Interviewer: A phenylalanine on a target loop touches all three binding loops of this nanobody. The target is a peptidylprolyl isomerase from a Pseudobdellovibrionaceae bacterium, possibly just one domain of it.

Target sequence: MNQPFKVFHILVKHEYEAQDVIKKIHEGMSFTQAAIKFSTCSSARDGGALGSYKPGRFVETFDEAVTVMPMDTISPPIRTQFGFHIILKK

Starting nanobody: QVQLQESGGGLVQPGGSLRLSCAASGDTLGLLLYGWYRQSPGKQRELVATILSHGSTKHVYSVKGRFTISRENAKNAWYLQMNSLKPEDTGVYYCHAESLLRVSSWGQGTQVTVSS

In silico complex, binder last:
């Protein structure tokens, strides 16, 4: 799938924290507000925005998750060496 | 591009203290791992300490209890507090950062000399 899209994420330390955030989003919290409130990445200030996807731009485990997930959905917790990510593809 | 600038090095007597600072500028989006390395004369560069954006730290055994890495949450700056310095700590100290976007950056180094 080669359509252009933008990538957003929320980074937390523990898997259980990621599951709690996913639950809050499913209960109505916007991804943007969840990123501002919970993410430990500097992208939190911009609602988790990481810019447009390009092959090879992200570390391998993150990139693999992004390429297989559907548009306009959030991922399950994705582990990298940096912690646990919740990814949104728009 | 991310630019890293160290400060705080110098000459100190054994048992003394120094605080190193690193400031990051440029394209700092997605920096998630922050570190300090050192290179002693005649040796390879070695990890001293790291801190992740979520606050977890790691220190090499030889500096545990003496050195503390820290980071200011809202800034692109991190620090190494070095206490109880020994001559063996002498070397060039480099700050280091890694990002989710495959960026790995190094500072130019700051000299730390522990001598009588």
């Amino acid at each position: 799938m080669n359509q252009p899209f933008k990538v957003f994420h929320i980074l937390v330390k523990h898997e259980y924290e990621a599951q709690d955030v996913i639950k809050k989003i499913h209960e109505g919290m916007s991804f943007t507000q969840a990123a501002i409130k919970f993410s430990t990445c500097s992208s939190a200030r911009d609602g988790g925005a990481l810019g447009s996807y390009k092959p090879g731009r992200f570390v391998e485990t993150f990139d693999e998750a992004v390429t297989v997930m559907p548009m306009d959905t959030i991922s399950p917790p994705i582990r990298t060496q940096f912690g646990f990510h919740i990814i949104l593809k728009k | 591009q991310v630019q890293l600038q160290e400060s705080g090095g110098g000459l100190v007597q054994p048992g003394g203290s120094l605080r190193l600072s690193c400031a990051a500028s440029g394209d700092t989006l997605g920096l998630l791992l922050y570190g300090w390395y050192r290179q002693s004369p005649g040796k390879q560069r070695e990890l001293v300490a790291t801190i992740l954006s979520h606050g977890s730290t790691k220190h090499v055994y030889s500096v545990k209890g003496r050195f503390t890495i820290s980071r200011e949450n809202a800034k692109n700056a991190w620090y190494l507090q070095m206490n109880s310095l020994k001559p063996e700590d002498t070397g060039v100290y480099y700050c280091h950062a890694e990002s989710l976007l495959r960026v790995s950056s190094w500072g130019q180094g700051t000299q730390v000399t522990v001598s009588s």

What surrounds that residue?

Designer: That is the target's Phe82. Nearby, Leu50, Phe58, Phe62 and His85 form a largely hydrophobic pocket, while Lys13, Thr40, Ser42 and Arg57 offer polar partners. Numbering is sequential along each chain, without an antibody scheme. Every structure and outcome here comes from prediction, with no affinity measured.

Interviewer: What does G30L, in the nanobody's CDR1, do?

Designer: It outperforms the start in silico. Gly30 only grazes target Cys41 and Ser42, whereas leucine reaches target Leu50, and that hydrophobic contact probably explains the gain. Elsewhere, binder Leu29 picks up target Ser42 and binder Glu98 meets Phe82, while binder Ser53 loses a hydrogen bond to Thr40 and binder Leu100 leaves His85. This variant becomes the working design.

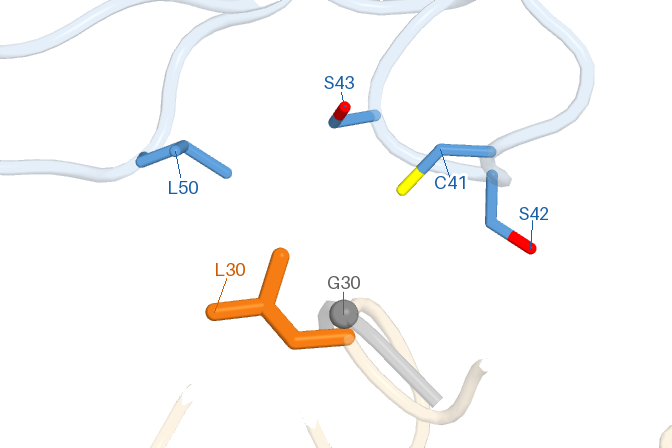
G30L beside target Cys41, Ser42, Ser43 and Leu50, with the old side chain gray, the new one orange and target residues blue. Throughout, dashed lines are the polar contacts of just the one model drawn; the text follows the consensus of the predictions, so the two can differ.

Interviewer: And L29F in CDR1, with H54D in CDR2?

Designer: The pair is predicted to be beneficial, and both edits carry forward. Phe29 keeps leucine's contact with target Ser43 and hydrogen-bonds to Ser42 through its backbone. Asp54 gives up histidine's bond to the target Phe82 backbone but stays against Thr40 and Lys13, whose positive charge may suit it. Binder Ser53 regains its bond to Thr40, and binder Ser56 loses one to Lys13. Neither edit can take sole credit.

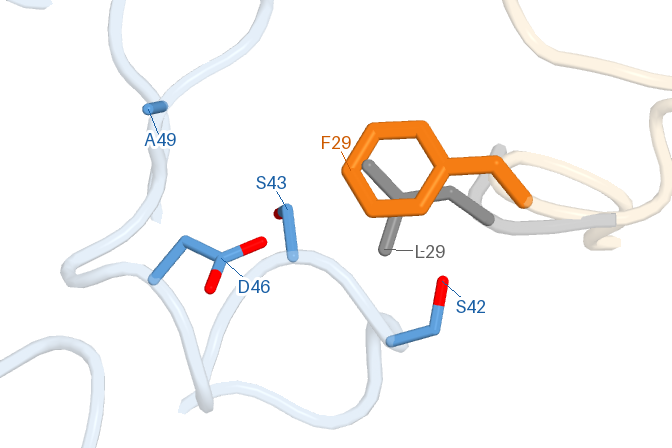
L29F with target Ser42, Ser43, Asp46 and Ala49.

Interviewer: How about F29P and L33I, both in CDR1?

Designer: That variant underperforms badly in silico, and no reliable complex emerges. Phe29 lies along target Ser42 and Ser43, and Leu33 touches target Phe82. Proline restricts the backbone and isoleucine branches close to it, so either could distort the loop. Both edits are dropped.

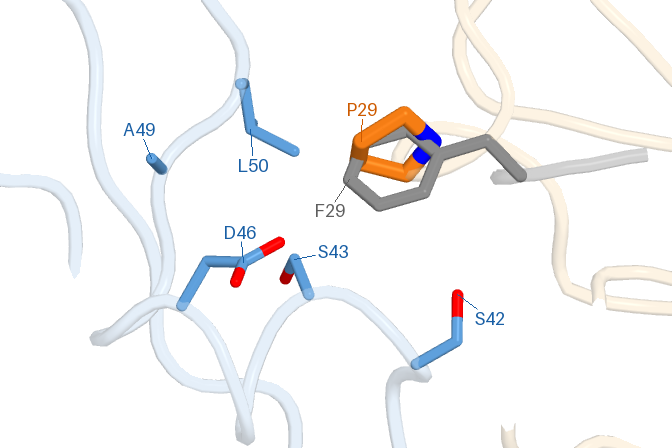
F29P with target Ser42, Ser43, Asp46, Ala49 and Leu50.

Interviewer: What about L32Y in CDR1, with E98K and L100W in CDR3?

Designer: They are computed to be strongly unfavorable, leaving the binding geometry uncertain. In the working design, Leu32 nestles among target Leu11, Cys41 and Phe82, Leu100 occupies the hydrophobic pocket, and Glu98 hydrogen-bonds to target Gln81. Bulky rings may not fit where those leucines sit, although the charge reversal cannot be excluded from this variant alone.

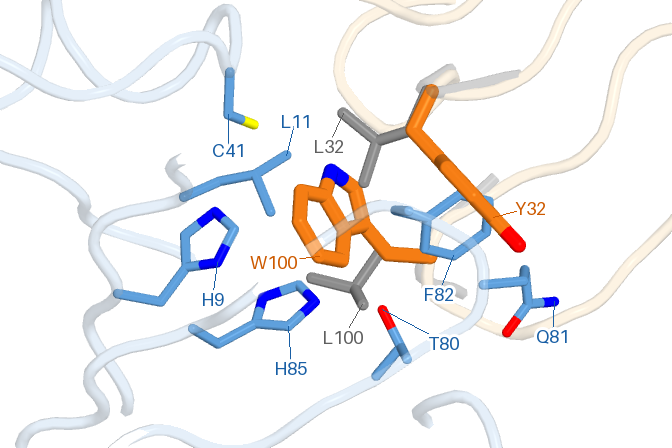
L100W and L32Y laid onto the earlier design's pose, near target Leu11, Cys41, Phe82 and His85.

Interviewer: Take Y34K, K58N and L101E, one in each CDR.

Designer: Together they are expected to enhance affinity, and all three join the working design. Glu101 keeps leucine's contacts with target Arg57 and Phe58 and adds a salt bridge to Arg57. Binder Ser53 also settles against target Thr40. Binder positions 34 and 58 make no consistent contact before or after, so the salt bridge is the likeliest explanation, though it isn't isolated.

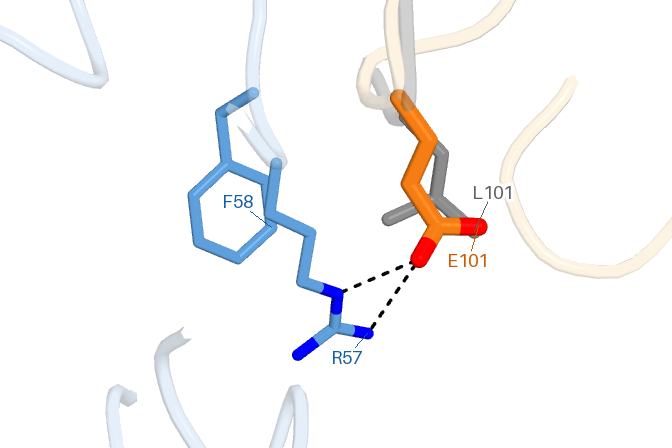
L101E with target Arg57 and Phe58.

Interviewer: What happens with S99D and L100I in CDR3?

Designer: The prediction is severely deleterious, with no trustworthy placement of the nanobody. Ser99 only brushes target Val59 and Phe82, but Leu100 contacts target Leu50, Phe58, Phe62 and Phe82 and makes a backbone-to-backbone hydrogen bond with Val59. Isoleucine may fit that pocket poorly, or aspartate may bring charge too close to it.

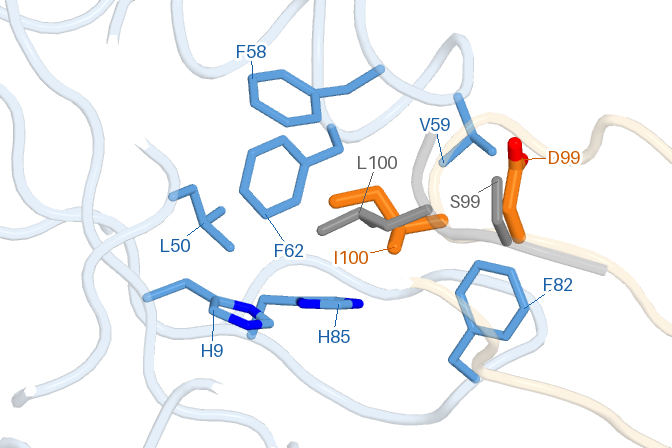
L100I and S99D laid onto the earlier design's pose, near target Leu50, Phe58, Val59, Phe62 and Phe82.

Interviewer: And L32V, with L52I and S53G in CDR2?

Designer: These fall far below the working design in silico. Val32 keeps leucine's three partners, Ile52 moves from target Lys13 to Thr40, and Gly53 bonds to Thr40 backbone to backbone. CDR1 rearranges: Phe29 and Leu31 make new backbone bonds to the target, but Phe29 loses its bond to Ser42, Leu30 leaves target Leu50, and Leu33 leaves Phe82. The new contacts apparently don't make up for the lost ones.

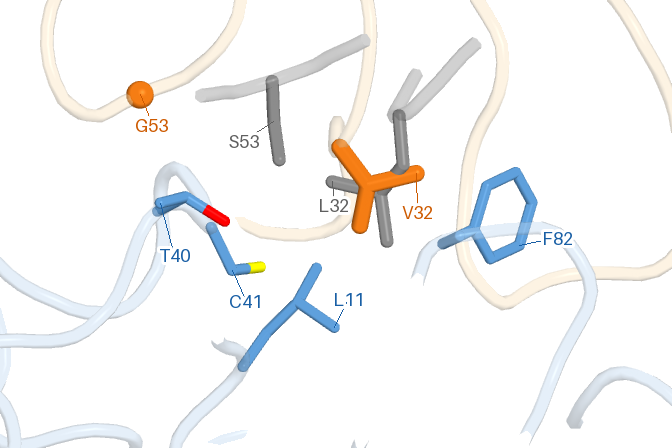
L32V and S53G with target Leu11, Thr40, Cys41 and Phe82.

Interviewer: How do L33F, S99N and L100P fare?

Designer: They are expected to reduce affinity sharply, and the model cannot settle on a complex. Proline lacks both leucine's reach into the pocket and a backbone NH, which could cost the bond to target Val59. Phe33 might also crowd target Phe82, and the share due to Asn99 is unknown.

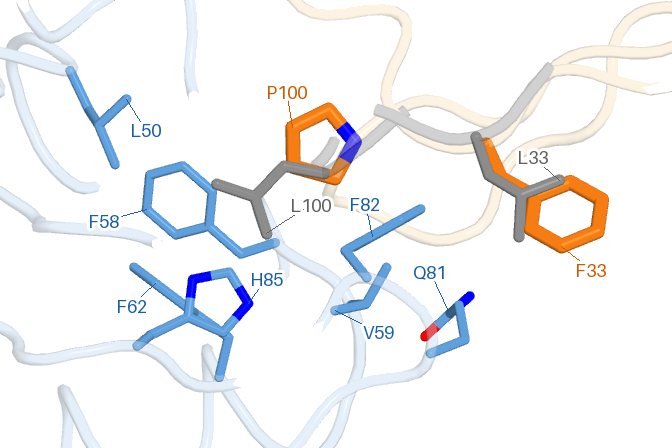
L100P and L33F laid onto the earlier design's pose, near target Phe58, Val59, Phe62 and Phe82.

Interviewer: What of L30D, L32W and L100V?

Designer: This combination is computed to be highly unfavorable, without a dependable structure. Three contacting leucines change at once. Aspartate would put charge beside target Leu50, tryptophan may overfill the space by target Leu11, and valine may underfill the pocket. Any of these could be responsible.

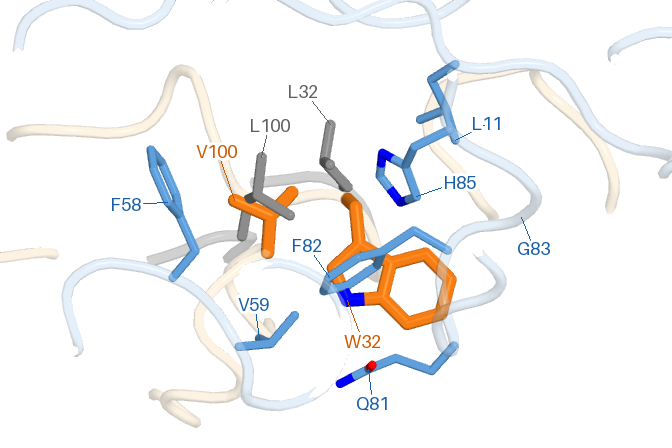
L100V and L32W laid onto the earlier design's pose, near target Leu11, Phe58, Val59 and Phe82.

Interviewer: Suppose the edits are F29V, L33T and E101W.

Designer: The variant underperforms by a wide margin in silico, and its docking is unresolved. Tryptophan cannot reproduce Glu101's salt bridge to target Arg57. Val29 offers less surface to target Ser42 and Ser43, and Thr33 is a smaller, more polar partner for Phe82. These likely losses can't be separated.

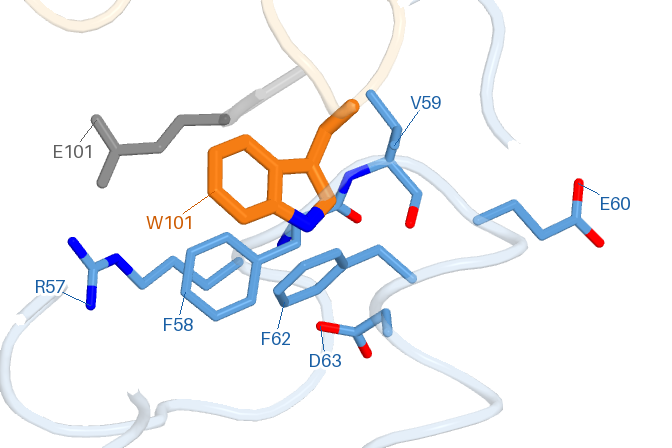
E101W laid onto the earlier design's pose, near target Arg57, Phe58, Val59 and Glu60.

Interviewer: What does E98K do by itself?

Designer: It is predicted to be neutral, so the working design keeps Glu98. Lysine likewise hydrogen-bonds to target Gln81 and rests against Phe82. Glutamine's amide can both donate and accept hydrogen bonds, which may be why either charge serves. This points to L32Y or L100W as the trouble in the earlier variant containing E98K.

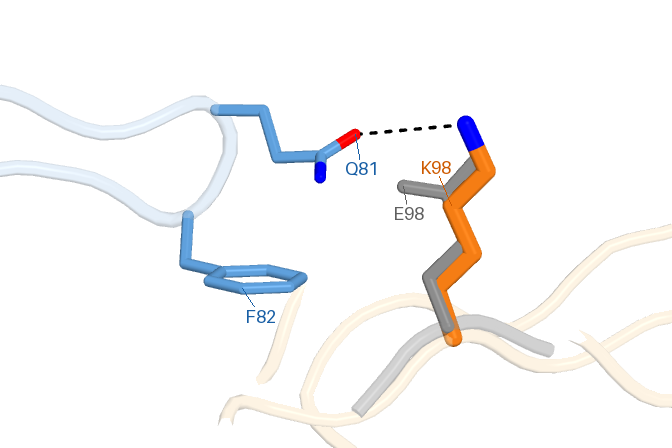
E98K with target Gln81 and Phe82.

Interviewer: And S99A alone?

Designer: That edit is computed to be unfavorable and is set aside. Alanine, like serine, only skims target Val59 and Phe82, and binder Arg102 even gains a backbone bond to target Arg57. The contacts don't explain the decline; perhaps serine's hydroxyl helps shape CDR3.

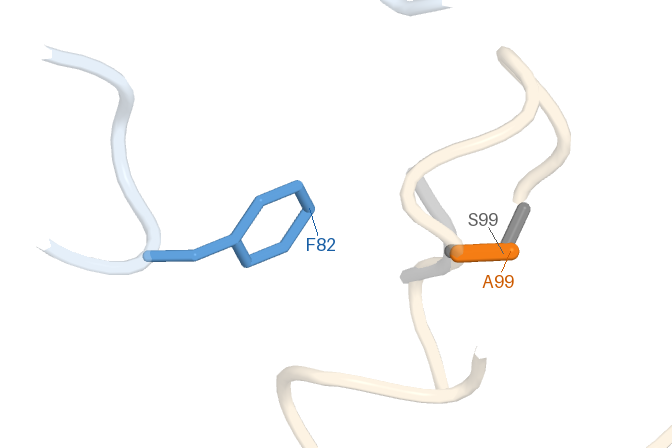
S99A with target Phe82.

Interviewer: What about L32D with L100A?

Designer: A large drop in affinity is expected, and no credible binding mode appears. Aspartate would place a charge against target Leu11, Cys41 and Phe82, while alanine would leave much of the pocket empty. Both plausibly weaken the hydrophobic center of the interface.

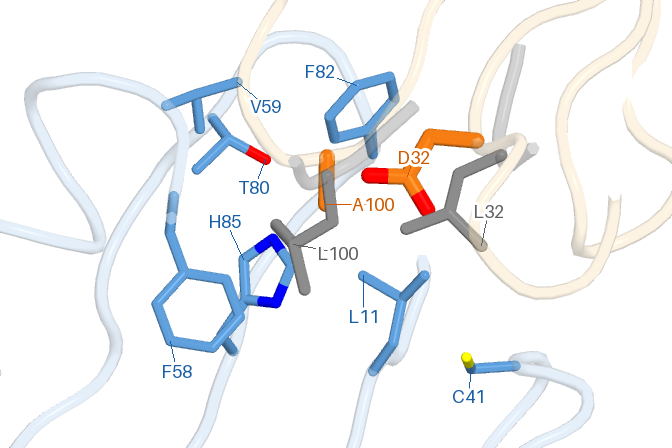
L100A and L32D laid onto the earlier design's pose, near target Leu11, Cys41, Phe58 and Phe82.

Interviewer: How does S53D with E101I turn out?

Designer: It is predicted to be strongly deleterious, with the nanobody's position left in doubt. Ser53 fits against target Thr40 and hydrogen-bonds to it, where a larger, charged aspartate may sit poorly. Isoleucine forfeits the salt bridge to target Arg57, but earlier working designs manage with leucine there, so that loss may not be the whole story.

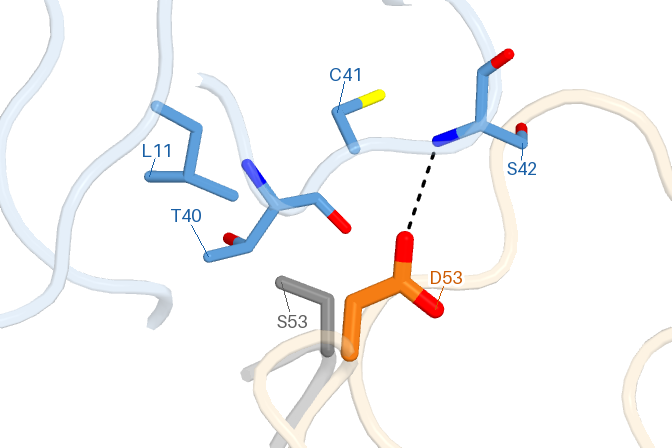
S53D with target Leu11, Thr40, Cys41 and Ser42.

Interviewer: And L52M with S53W, both in CDR2?

Designer: They underperform heavily in silico. Met52 shifts from target Lys13 to Phe82. Trp53 spreads over target Leu11, Val12, Lys13, Thr40 and Phe82, trading serine's bond to Thr40 for one to the Phe82 backbone, and binder Leu100 regains His85. However, binder Asp54 loses Lys13 and Thr40, and binder Leu32 loses Cys41. The large ring seems to win contacts by displacing its neighbors.

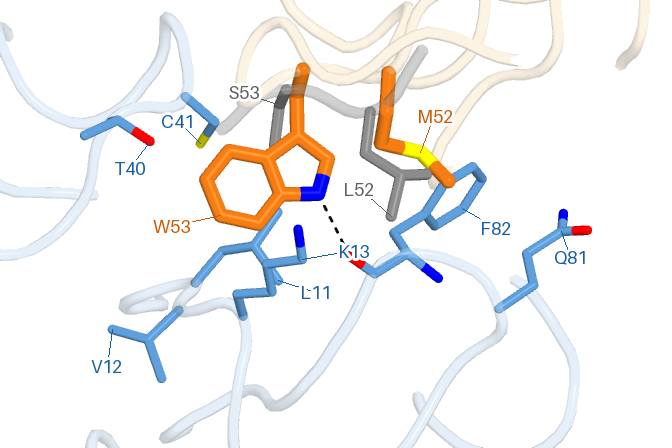
S53W and L52M with target Leu11, Val12, Lys13, Thr40 and Phe82.

Interviewer: What comes of F29A, D54N and E101D?

Designer: The computed effect is very unfavorable, and the complex is poorly defined. Alanine removes the ring lying along target Ser42 and Ser43, asparagine removes the charge near target Lys13, and the shorter Asp101 may struggle to reach target Arg57. Two of the edits look conservative, but nothing here shows them to be harmless.

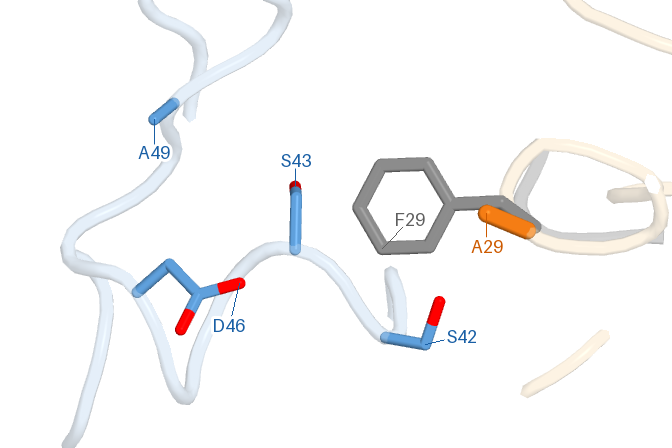
F29A with target Ser42, Ser43, Asp46 and Ala49.

Interviewer: What about E98L and R102S in CDR3?

Designer: They are expected to reduce affinity greatly, and no arrangement is predicted with confidence. Leucine cannot make the side-chain hydrogen bond to target Gln81 that glutamate and lysine both offer. Arg102 lies against target Phe58 and Val59 and bonds to the Phe58 backbone, probably beyond serine's reach. Either loss could matter.

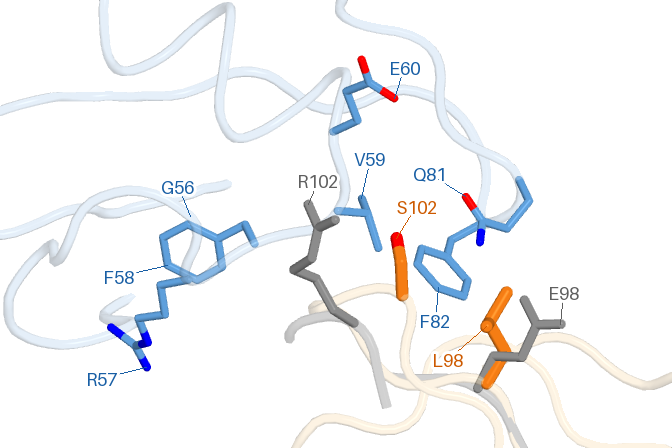
R102S and E98L laid onto the earlier design's pose, near target Phe58, Val59, Gln81 and Phe82.

Interviewer: And L32I by itself?

Designer: It is predicted to be severely deleterious. Isoleucine keeps target Leu11 and Phe82 but loses Cys41. Binder Asp54 also loses target Lys13, while binder Ser53 gains a bond to the Thr40 backbone. Since the valine variant keeps Cys41 and also fares poorly, that contact may not be the whole explanation. Both residues branch next to the backbone, which may suit this spot less than leucine's shape does.

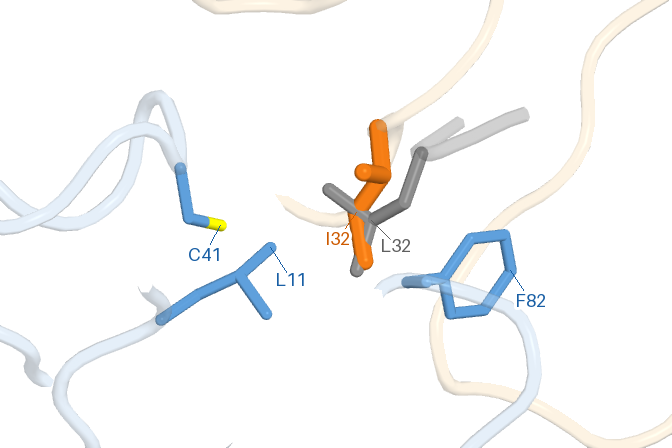
L32I with target Leu11, Cys41 and Phe82.

Interviewer: Which design comes out best overall?

Designer: The working design carrying L29F, G30L, Y34K, H54D, K58N and L101E. It far outperforms the start in silico, with a confidently predicted interface, though whether it really binds is unknown.

Its sequence is: QVQLQESGGGLVQPGGSLRLSCAASGDTFLLLLKGWYRQSPGKQRELVATILSDGSTNHVYSVKGRFTISRENAKNAWYLQMNSLKPEDTGVYYCHAESLERVSSWGQGTQVTVSS

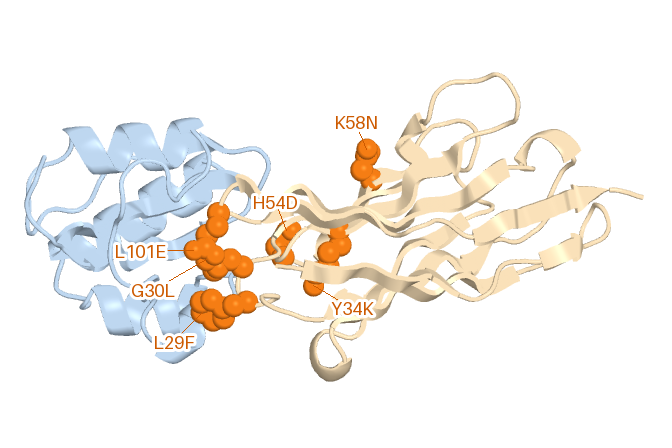
The whole final complex, with the target pale blue, the binder pale orange and side chains that differ from the start as orange spheres.

Interviewer: So what does this target want from a binder?

Designer: The predictions favor a center of leucines. Binder Leu100 fills the pocket of target Leu50, Phe58, Phe62 and Phe82 and pairs its backbone with Val59. Binder Leu32 fits among target Leu11, Cys41 and Phe82, with Leu30 covering target Leu50 and Leu33 touching Phe82. The evidence for leucine is most direct at positions 30 and 32, since 33 and 100 change only alongside other edits.

Around that center, the favored binder has Phe29 along target Ser42 and Ser43, a small Ser53 bonding to Thr40, Asp54 near Lys13, Glu101 paired with Arg57, and Arg102 reaching the Phe58 backbone. Binder position 98 accepts a long polar side chain of either charge, and 99 prefers serine to alanine.

The predictions argue against isoleucine at binder position 32 and, less directly, against charge, proline, large rings or smaller side chains in place of the central leucines. They also disfavor added bulk in CDR2 that gains contacts at its neighbors' expense.